Scientist: We have a nanobody designed against phenylalanine-4-hydroxylase, with residues numbered sequentially along each chain.

Target: MPKDTSYTSLHPDENGLFPYSADDDAVWGELFNRQMAFLPGKVAPEYLDGVGKLGLTADKTPQVKDIDARLGALTGAGAHGVPAIIPPSQFYDLLSQRKFPVATFLRRREHMDYIEEPDLFHEVFGHCPMLAHPDYADFIEGFGKRAIALGKGYSWHMFRLFWFTVEFGMIRTKDGLRAYGAGIVSSPSEAAHAMSDAPLMQEFDLLTVFRTPYRIDIVQPTYFVIDSFEQLARVLDADFAALIDKAKEMGDLPALFAAAKAV

Starting design: QVQLQESGGGLVQPGGSLRLSCAASGSIASMEELGWYRQPPGKQREWVATIRYRNLADYADSVKGRFAISRDNAKNTVYLQMNDLKPEDTAVYYCNARGSDVDSWGQGTQVTVSS

Folding the sequences together gives this model.
Amino acid sequence: MPKDTSYTSLHPDENGLFPYSADDDAVWGELFNRQMAFLPGKVAPEYLDGVGKLGLTADKTPQVKDIDARLGALTGAGAHGVPAIIPPSQFYDLLSQRKFPVATFLRRREHMDYIEEPDLFHEVFGHCPMLAHPDYADFIEGFGKRAIALGKGYSWHMFRLFWFTVEFGMIRTKDGLRAYGAGIVSSPSEAAHAMSDAPLMQEFDLLTVFRTPYRIDIVQPTYFVIDSFEQLARVLDADFAALIDKAKEMGDLPALFAAAKAV
Amino acid sequence: QVQLQESGGGLVQPGGSLRLSCAASGSIASMEELGWYRQPPGKQREWVATIRYRNLADYADSVKGRFAISRDNAKNTVYLQMNDLKPEDTAVYYCNARGSDVDSWGQGTQVTVSS
Repeated sequence: MPKDTSYTSLHPDENGLFPYSADDDAVWGELFNRQMAFLPGKVAPEYLDGVGKLGLTADKTPQVKDIDARLGALTGAGAHGVPAIIPPSQFYDLLSQRKFPVATFLRRREHMDYIEEPDLFHEVFGHCPMLAHPDYADFIEGFGKRAIALGKGYSWHMFRLFWFTVEFGMIRTKDGLRAYGAGIVSSPSEAAHAMSDAPLMQEFDLLTVFRTPYRIDIVQPTYFVIDSFEQLARVLDADFAALIDKAKEMGDLPALFAAAKAV
Repeated sequence: QVQLQESGGGLVQPGGSLRLSCAASGSIASMEELGWYRQPPGKQREWVATIRYRNLADYADSVKGRFAISRDNAKNTVYLQMNDLKPEDTAVYYCNARGSDVDSWGQGTQVTVSS
């Protein structure tokens, strides 16, 4: 049962269904409608195709088991409900199996404009549609496998790769730059920001990604742009250990954001 | 600069429990990683637990299954729940917050496990 001051994981019933309330359904519908009114022309067409293929609508909070089944049929991918806290080994292990770990709580109305932790909307609306694309699903699987193989000493920089692709990636299309990162597509302020002239758009470069600091509590001052999801999948061909060791030796690039303020 | 202040340490008998708190002067949500370390008497500081974005939490083998790291972003506080405490858990426990331009440490809180 959720606490009144923080979010906790929901537990599924004997049929694998999570107990979303009528208020959850209303929140989901408002979030869905707001983003879908804005996103056409701003996100990768593959993302919107995925929304349709997963049957996401404003009418009802989606169930993880249904999303999992649909992803399985489409690309052999999946979604797996997880507790509020899991070890990195479990996170990477799920990804290595083409399954996205899904937080099971939905944000409360007070967090409609921004939530710091991934919730069901971020996970299902933000992450799951791209898994209907086979090259993207290949990247997710390969990312998980690489993170496991490299181990704990490389996790810091591997998570920067996750951040600047899976969470905040941009793609060049014939019609201009488009978002595919979950943190962009699921957030009204991030989506508006990403389409403005404010952020620095950088060509994707793995060493630069490994050297670029980020903050989770601000709109992103910079995004990395890939040319195709095939290119994203081919990032896995790089020698990650060598590049991360080089990134550590060279140190971080200057931050494009202010330091955290004292309270 | 983020300032960190630990509390909740003390004297406890073997098998007992303590919960450490680490209050931050700034947003812990802005940090790439938050953690707990400890320095046993006469030994080097050693890693205990870390937590990062998406609540990915990891633990040293010596404490896995007995300790639990968590955070409350609304209160800018990191916690370490320590259960089934053993004499070898005796140490000064330090909180750490790490981002690209921040590597902040608290002053430490003493935990003593003794009969």

How does it sit?

Colleague: The structures and binding effects are all computed, so they may be mistaken. CDR2 residues Y53, R54 and L56 lie among target side chains including F91, P118 and F159, and R54 forms salt bridges with the target's E123 and E167. CDR1 runs along target residues 214 to 217, while CDR3 meets the target's W156 and P213. Each variant is compared with the parent, the best design so far.

Scientist: What does L56I+D58Y do?

Colleague: It is predicted to weaken binding greatly. In the parent, L56 nestles against the target's I86, P88, F91 and F159, and D58 pairs with its K152. The variant has no reliable placement, so either the altered branching or the lost charge could be responsible.

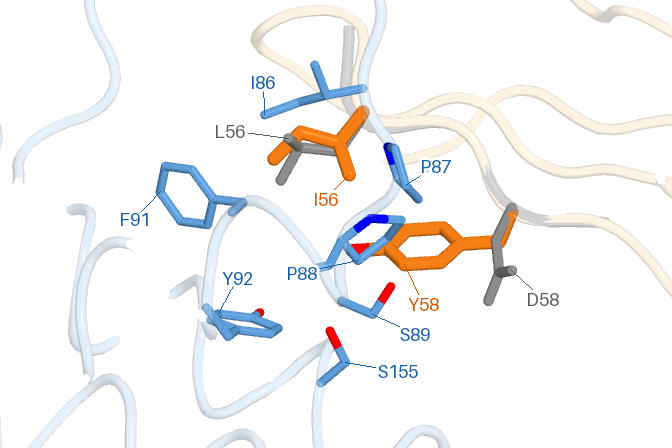
L56I+D58Y laid onto the parent's pose near target I86, P88 and F91, with old side chains gray, new ones orange and target residues blue. Throughout, dashed lines are the polar contacts of just the one model drawn; the text follows the consensus of the predictions, so the two can differ.

Scientist: And E32Y+Y53M?

Colleague: That pair is far inferior by the score, with no dependable pose. E32 had a salt bridge to target R160, and the Y53 ring lay among target P118, F159, W163, E167 and I216. Losing either the acid or the ring might explain it.

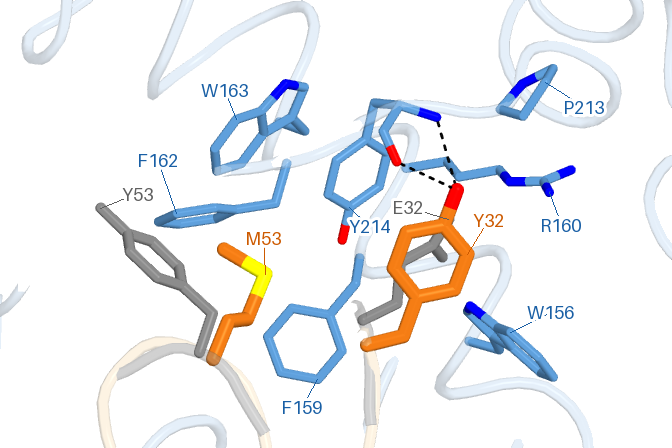
E32Y+Y53M with target W156, F159, R160 and W163.

Scientist: How does S30A+D101G fare?

Colleague: It is predicted to strengthen binding and becomes the parent. A30 rests against target R215, as serine did. The binder's D101 had no stable contact, while glycine grazes target D252, so removing an acid near another acid may help. Elsewhere, the binder's E32 gains a hydrogen bond to the backbone of target Y214. Neither change can be credited separately.

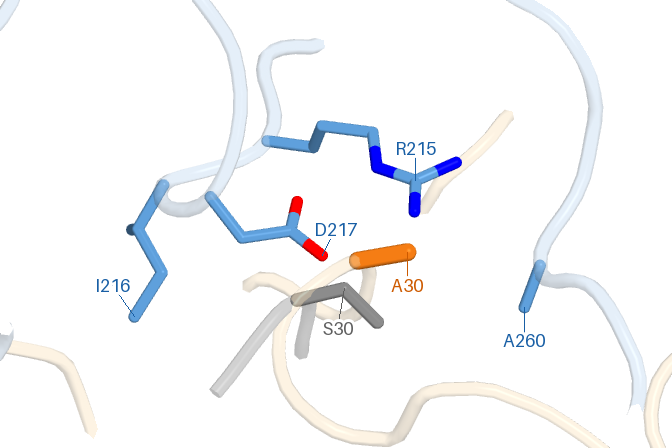
S30A beside target R215, I216 and D217.

Scientist: What about D58S?

Colleague: It is predicted to be strongly deleterious. Aspartate touched target P88 and formed the salt bridge with K152, whereas serine meets target I85 in a different binding pose. I infer that the charge pair helps hold the nanobody in position.

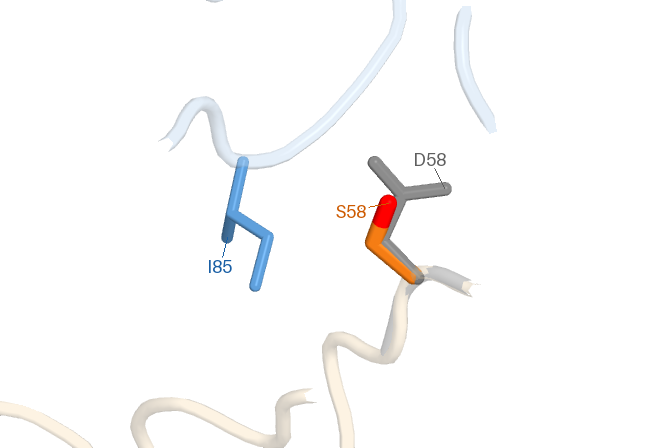
D58S near target I85, with the parent laid onto the variant's pose.

Scientist: Next is R52D+L56R.

Colleague: Predicted binding weakens sharply, and no trustworthy pose emerges. In the parent, R52 hydrogen bonds to the side chain and backbone of target S155, which a short aspartate might not reach. Arginine at 56 would also bring charge into a hydrophobic patch. Either could be costly.

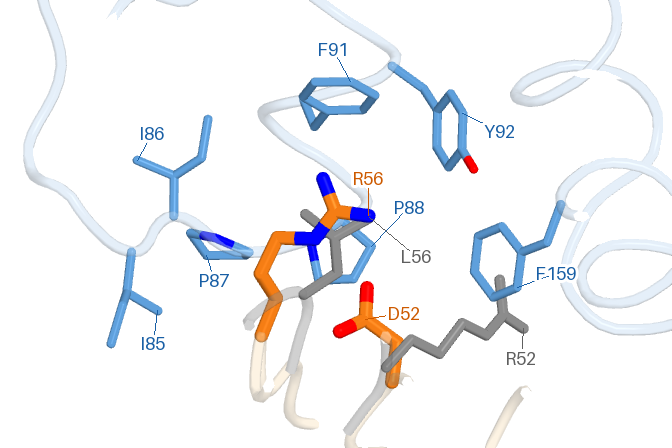
R52D+L56R with target I86, P88, F91 and F159.

Scientist: What happens with R52Y+R98M?

Colleague: The variant is inferior by the score. The pose changes, and Y52 lies against target P88 without arginine's hydrogen bonds to S155. M98 keeps the contact R98 had with target W156. That points toward position 52, although the pair doesn't isolate it.

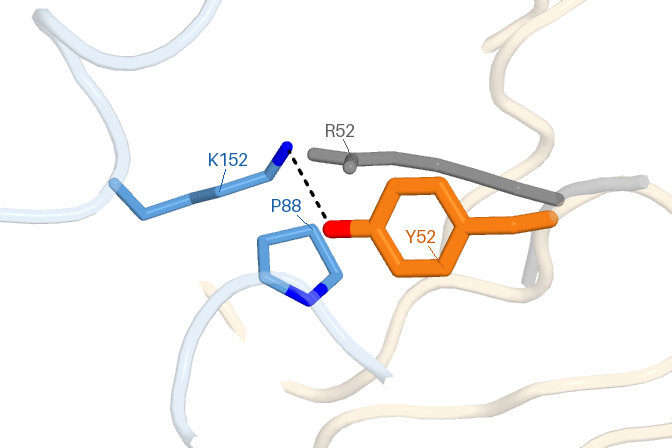
R52Y near target P88 and K152, with the parent laid onto the variant's pose.

Scientist: And L56A alone?

Colleague: It is predicted to weaken binding severely, leaving no credible placement. A methyl group probably cannot fill the space leucine occupies between target I86, P88, F91 and F159. Because this is a single change, it shows directly that the prediction depends on that leucine.

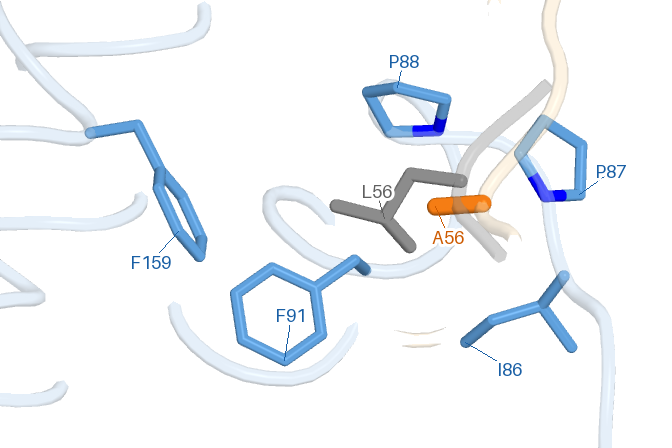
L56A among target I86, P88, F91 and F159.

Scientist: How about R98K?

Colleague: That is predicted to be neutral, so the parent stays. Lysine lies against target W156 just as arginine does. Both offer the ring a long, positively charged chain, which suggests the guanidinium group itself is dispensable.

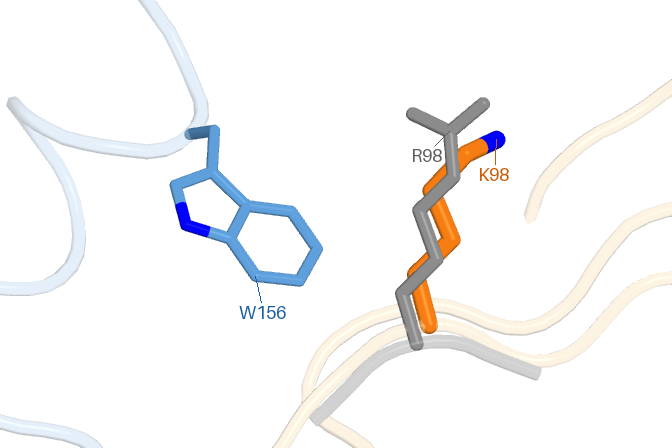
R98K beside target W156.

Scientist: What does N55D+G99S give?

Colleague: The pair is predicted to be deleterious. N55 touched target I85 and hydrogen bonded to E117, but aspartate puts a negative charge beside that glutamate, plausibly repelling it. S99 loses glycine's faint contact with target W156, and the binder's S100 loses its contact with target F257. The binder's Y53 gains a hydrogen bond to target E167, evidently without making up the difference.

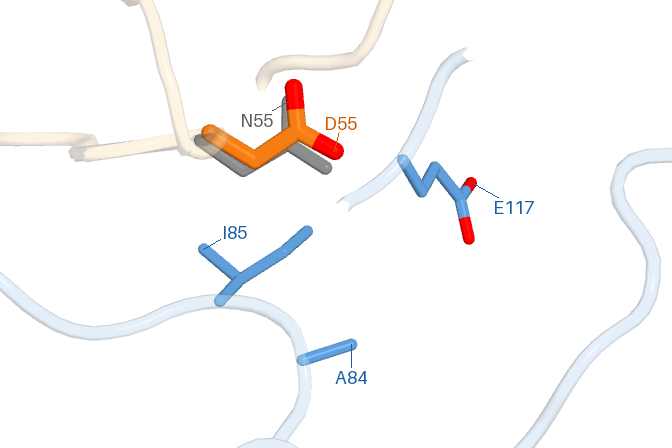
N55D near target A84, I85 and E117.

Scientist: And S100A?

Colleague: It is superior by the score and is carried forward. Serine and alanine both sit against target F257, so the contacts alone don't explain the gain. A nonpolar methyl may simply suit that aromatic neighbor better than a hydroxyl does.

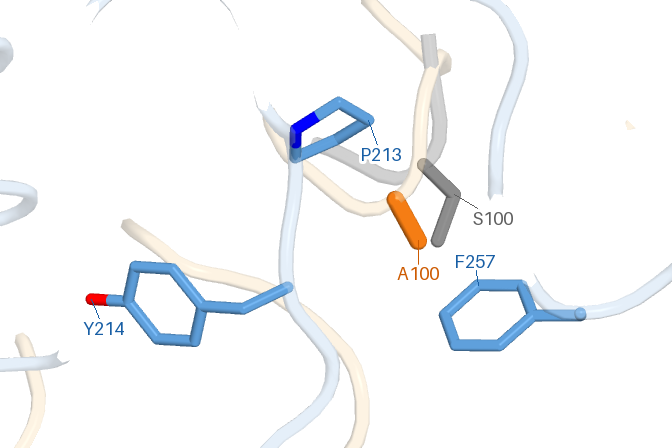
S100A with target P213, Y214 and F257.

Scientist: What is the effect of A29L+M31F?

Colleague: It is predicted to be beneficial, and both changes enter the parent. A29 touched only target D217. Leucine also reaches E116 and I216, and its backbone hydrogen bonds to that of I216. F31 brushes I216, where methionine had no lasting contact. The binder's V2 and S25 also engage the target's C-terminal tail, though its N73 loses a hydrogen bond to target E116. Fuller packing around I216 is a likely reason, but the changes aren't separated.

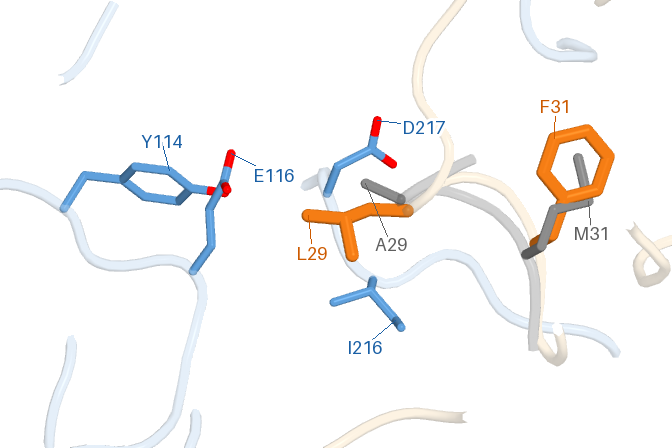
A29L+M31F near target Y114, E116, I216 and D217.

Scientist: How does N55F+G99S compare?

Colleague: It is far inferior by the score. F55 keeps the backbone hydrogen bond to target I86 and meets F91, but gives up asparagine's contacts with I85 and E117. S99 skims target W156, as glycine did. Losing the hydrogen bond to E117 would fit both this result and the N55D variant, but both contain G99S, which could also be responsible.

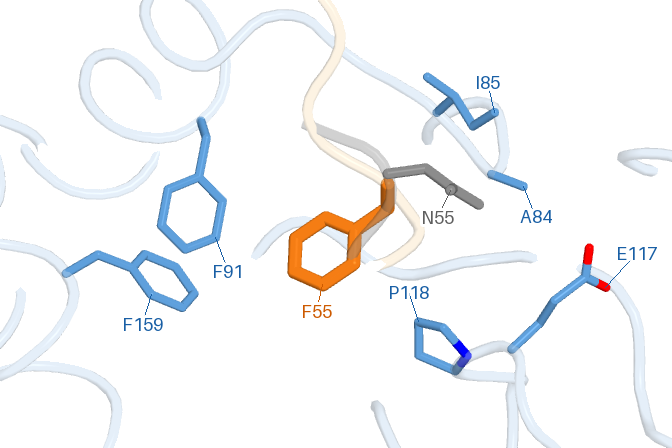
N55F with target I85, F91 and E117.

Scientist: And F31H+L56V?

Colleague: This is predicted to weaken binding. H31 keeps the light touch on target I216. V56 still meets target P88, F91 and F159 but no longer reaches I86, and the binder's E32 and R52 lose hydrogen bonds to the target backbone. Valine probably underfills the patch, in line with L56A, though histidine may contribute.

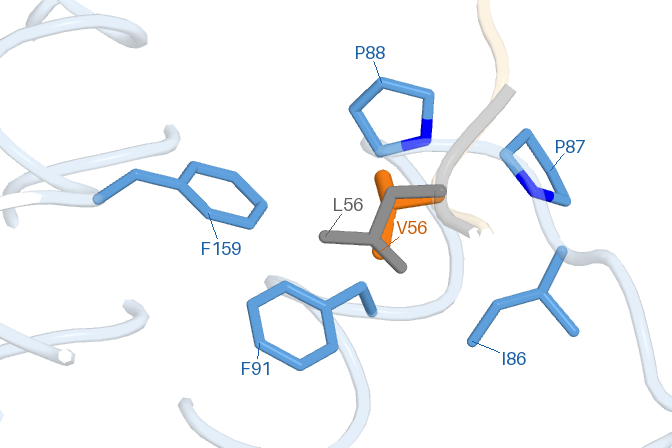
L56V among target I86, P88, F91 and F159.

Scientist: What about E32L+A100R?

Colleague: The pair is predicted to be highly deleterious. L32 stays against target W156 and Y214 but loses the salt bridge to R160 and the hydrogen bond to Y214's backbone. Relief from the nearby negative charge of target D252 doesn't compensate. R100 trades alanine's contacts with target P213 and F257 for R215, itself positively charged. The binder's V2 and S25 also let go of the target's tail. Either change could be to blame.

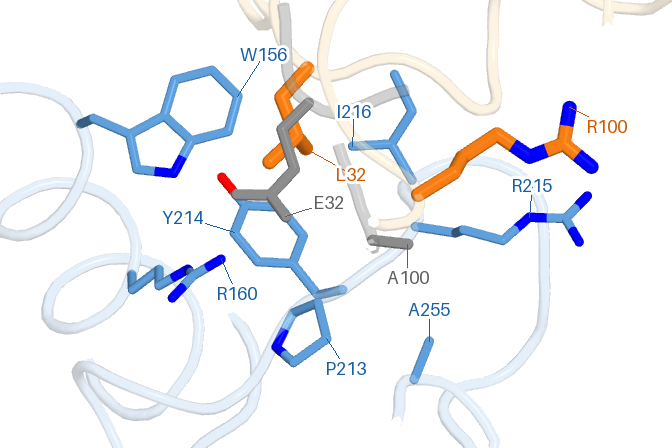
E32L+A100R with target W156, R160, P213, Y214 and R215.

Scientist: Which design is best overall?

Colleague: The one carrying A29L+S30A+M31F+S100A+D101G. It is far superior to the start by the score, and its interface is modelled with confidence.

Final design: QVQLQESGGGLVQPGGSLRLSCAASGSILAFEELGWYRQPPGKQREWVATIRYRNLADYADSVKGRFAISRDNAKNTVYLQMNDLKPEDTAVYYCNARGAGVDSWGQGTQVTVSS

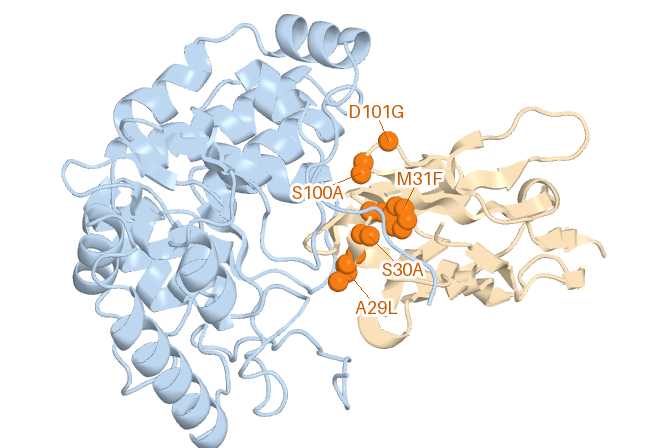
The whole final complex, with the target pale blue, the binder pale orange and side chains that differ from the start as orange spheres.

Scientist: So what does this target want from a binder?

Colleague: The predictions favor an intact CDR2. The clearest cases are leucine at 56, filling the patch around target F91 and F159, and aspartate at 58, facing target K152. Paired changes also support keeping R52 for target S155, the Y53 ring near target W163, N55 for target E117 and E32 for target R160. The binder's R54 bridges to target E123 and E167, but no variant tests it.

The predicted gains come from CDR1 and CDR3: larger hydrophobic residues at 29 and 31 near target I216, alanine at 30 together with glycine at 101, and alanine at 100 against target F257. Position 98 accepts arginine or lysine beside target W156.

The predictions argue against shrinking or charging the binder's position 56 and against removing its acid at 58. Less certainly, they discourage losing the acid at 32, adding one at 55, or putting a long, charged side chain at 100.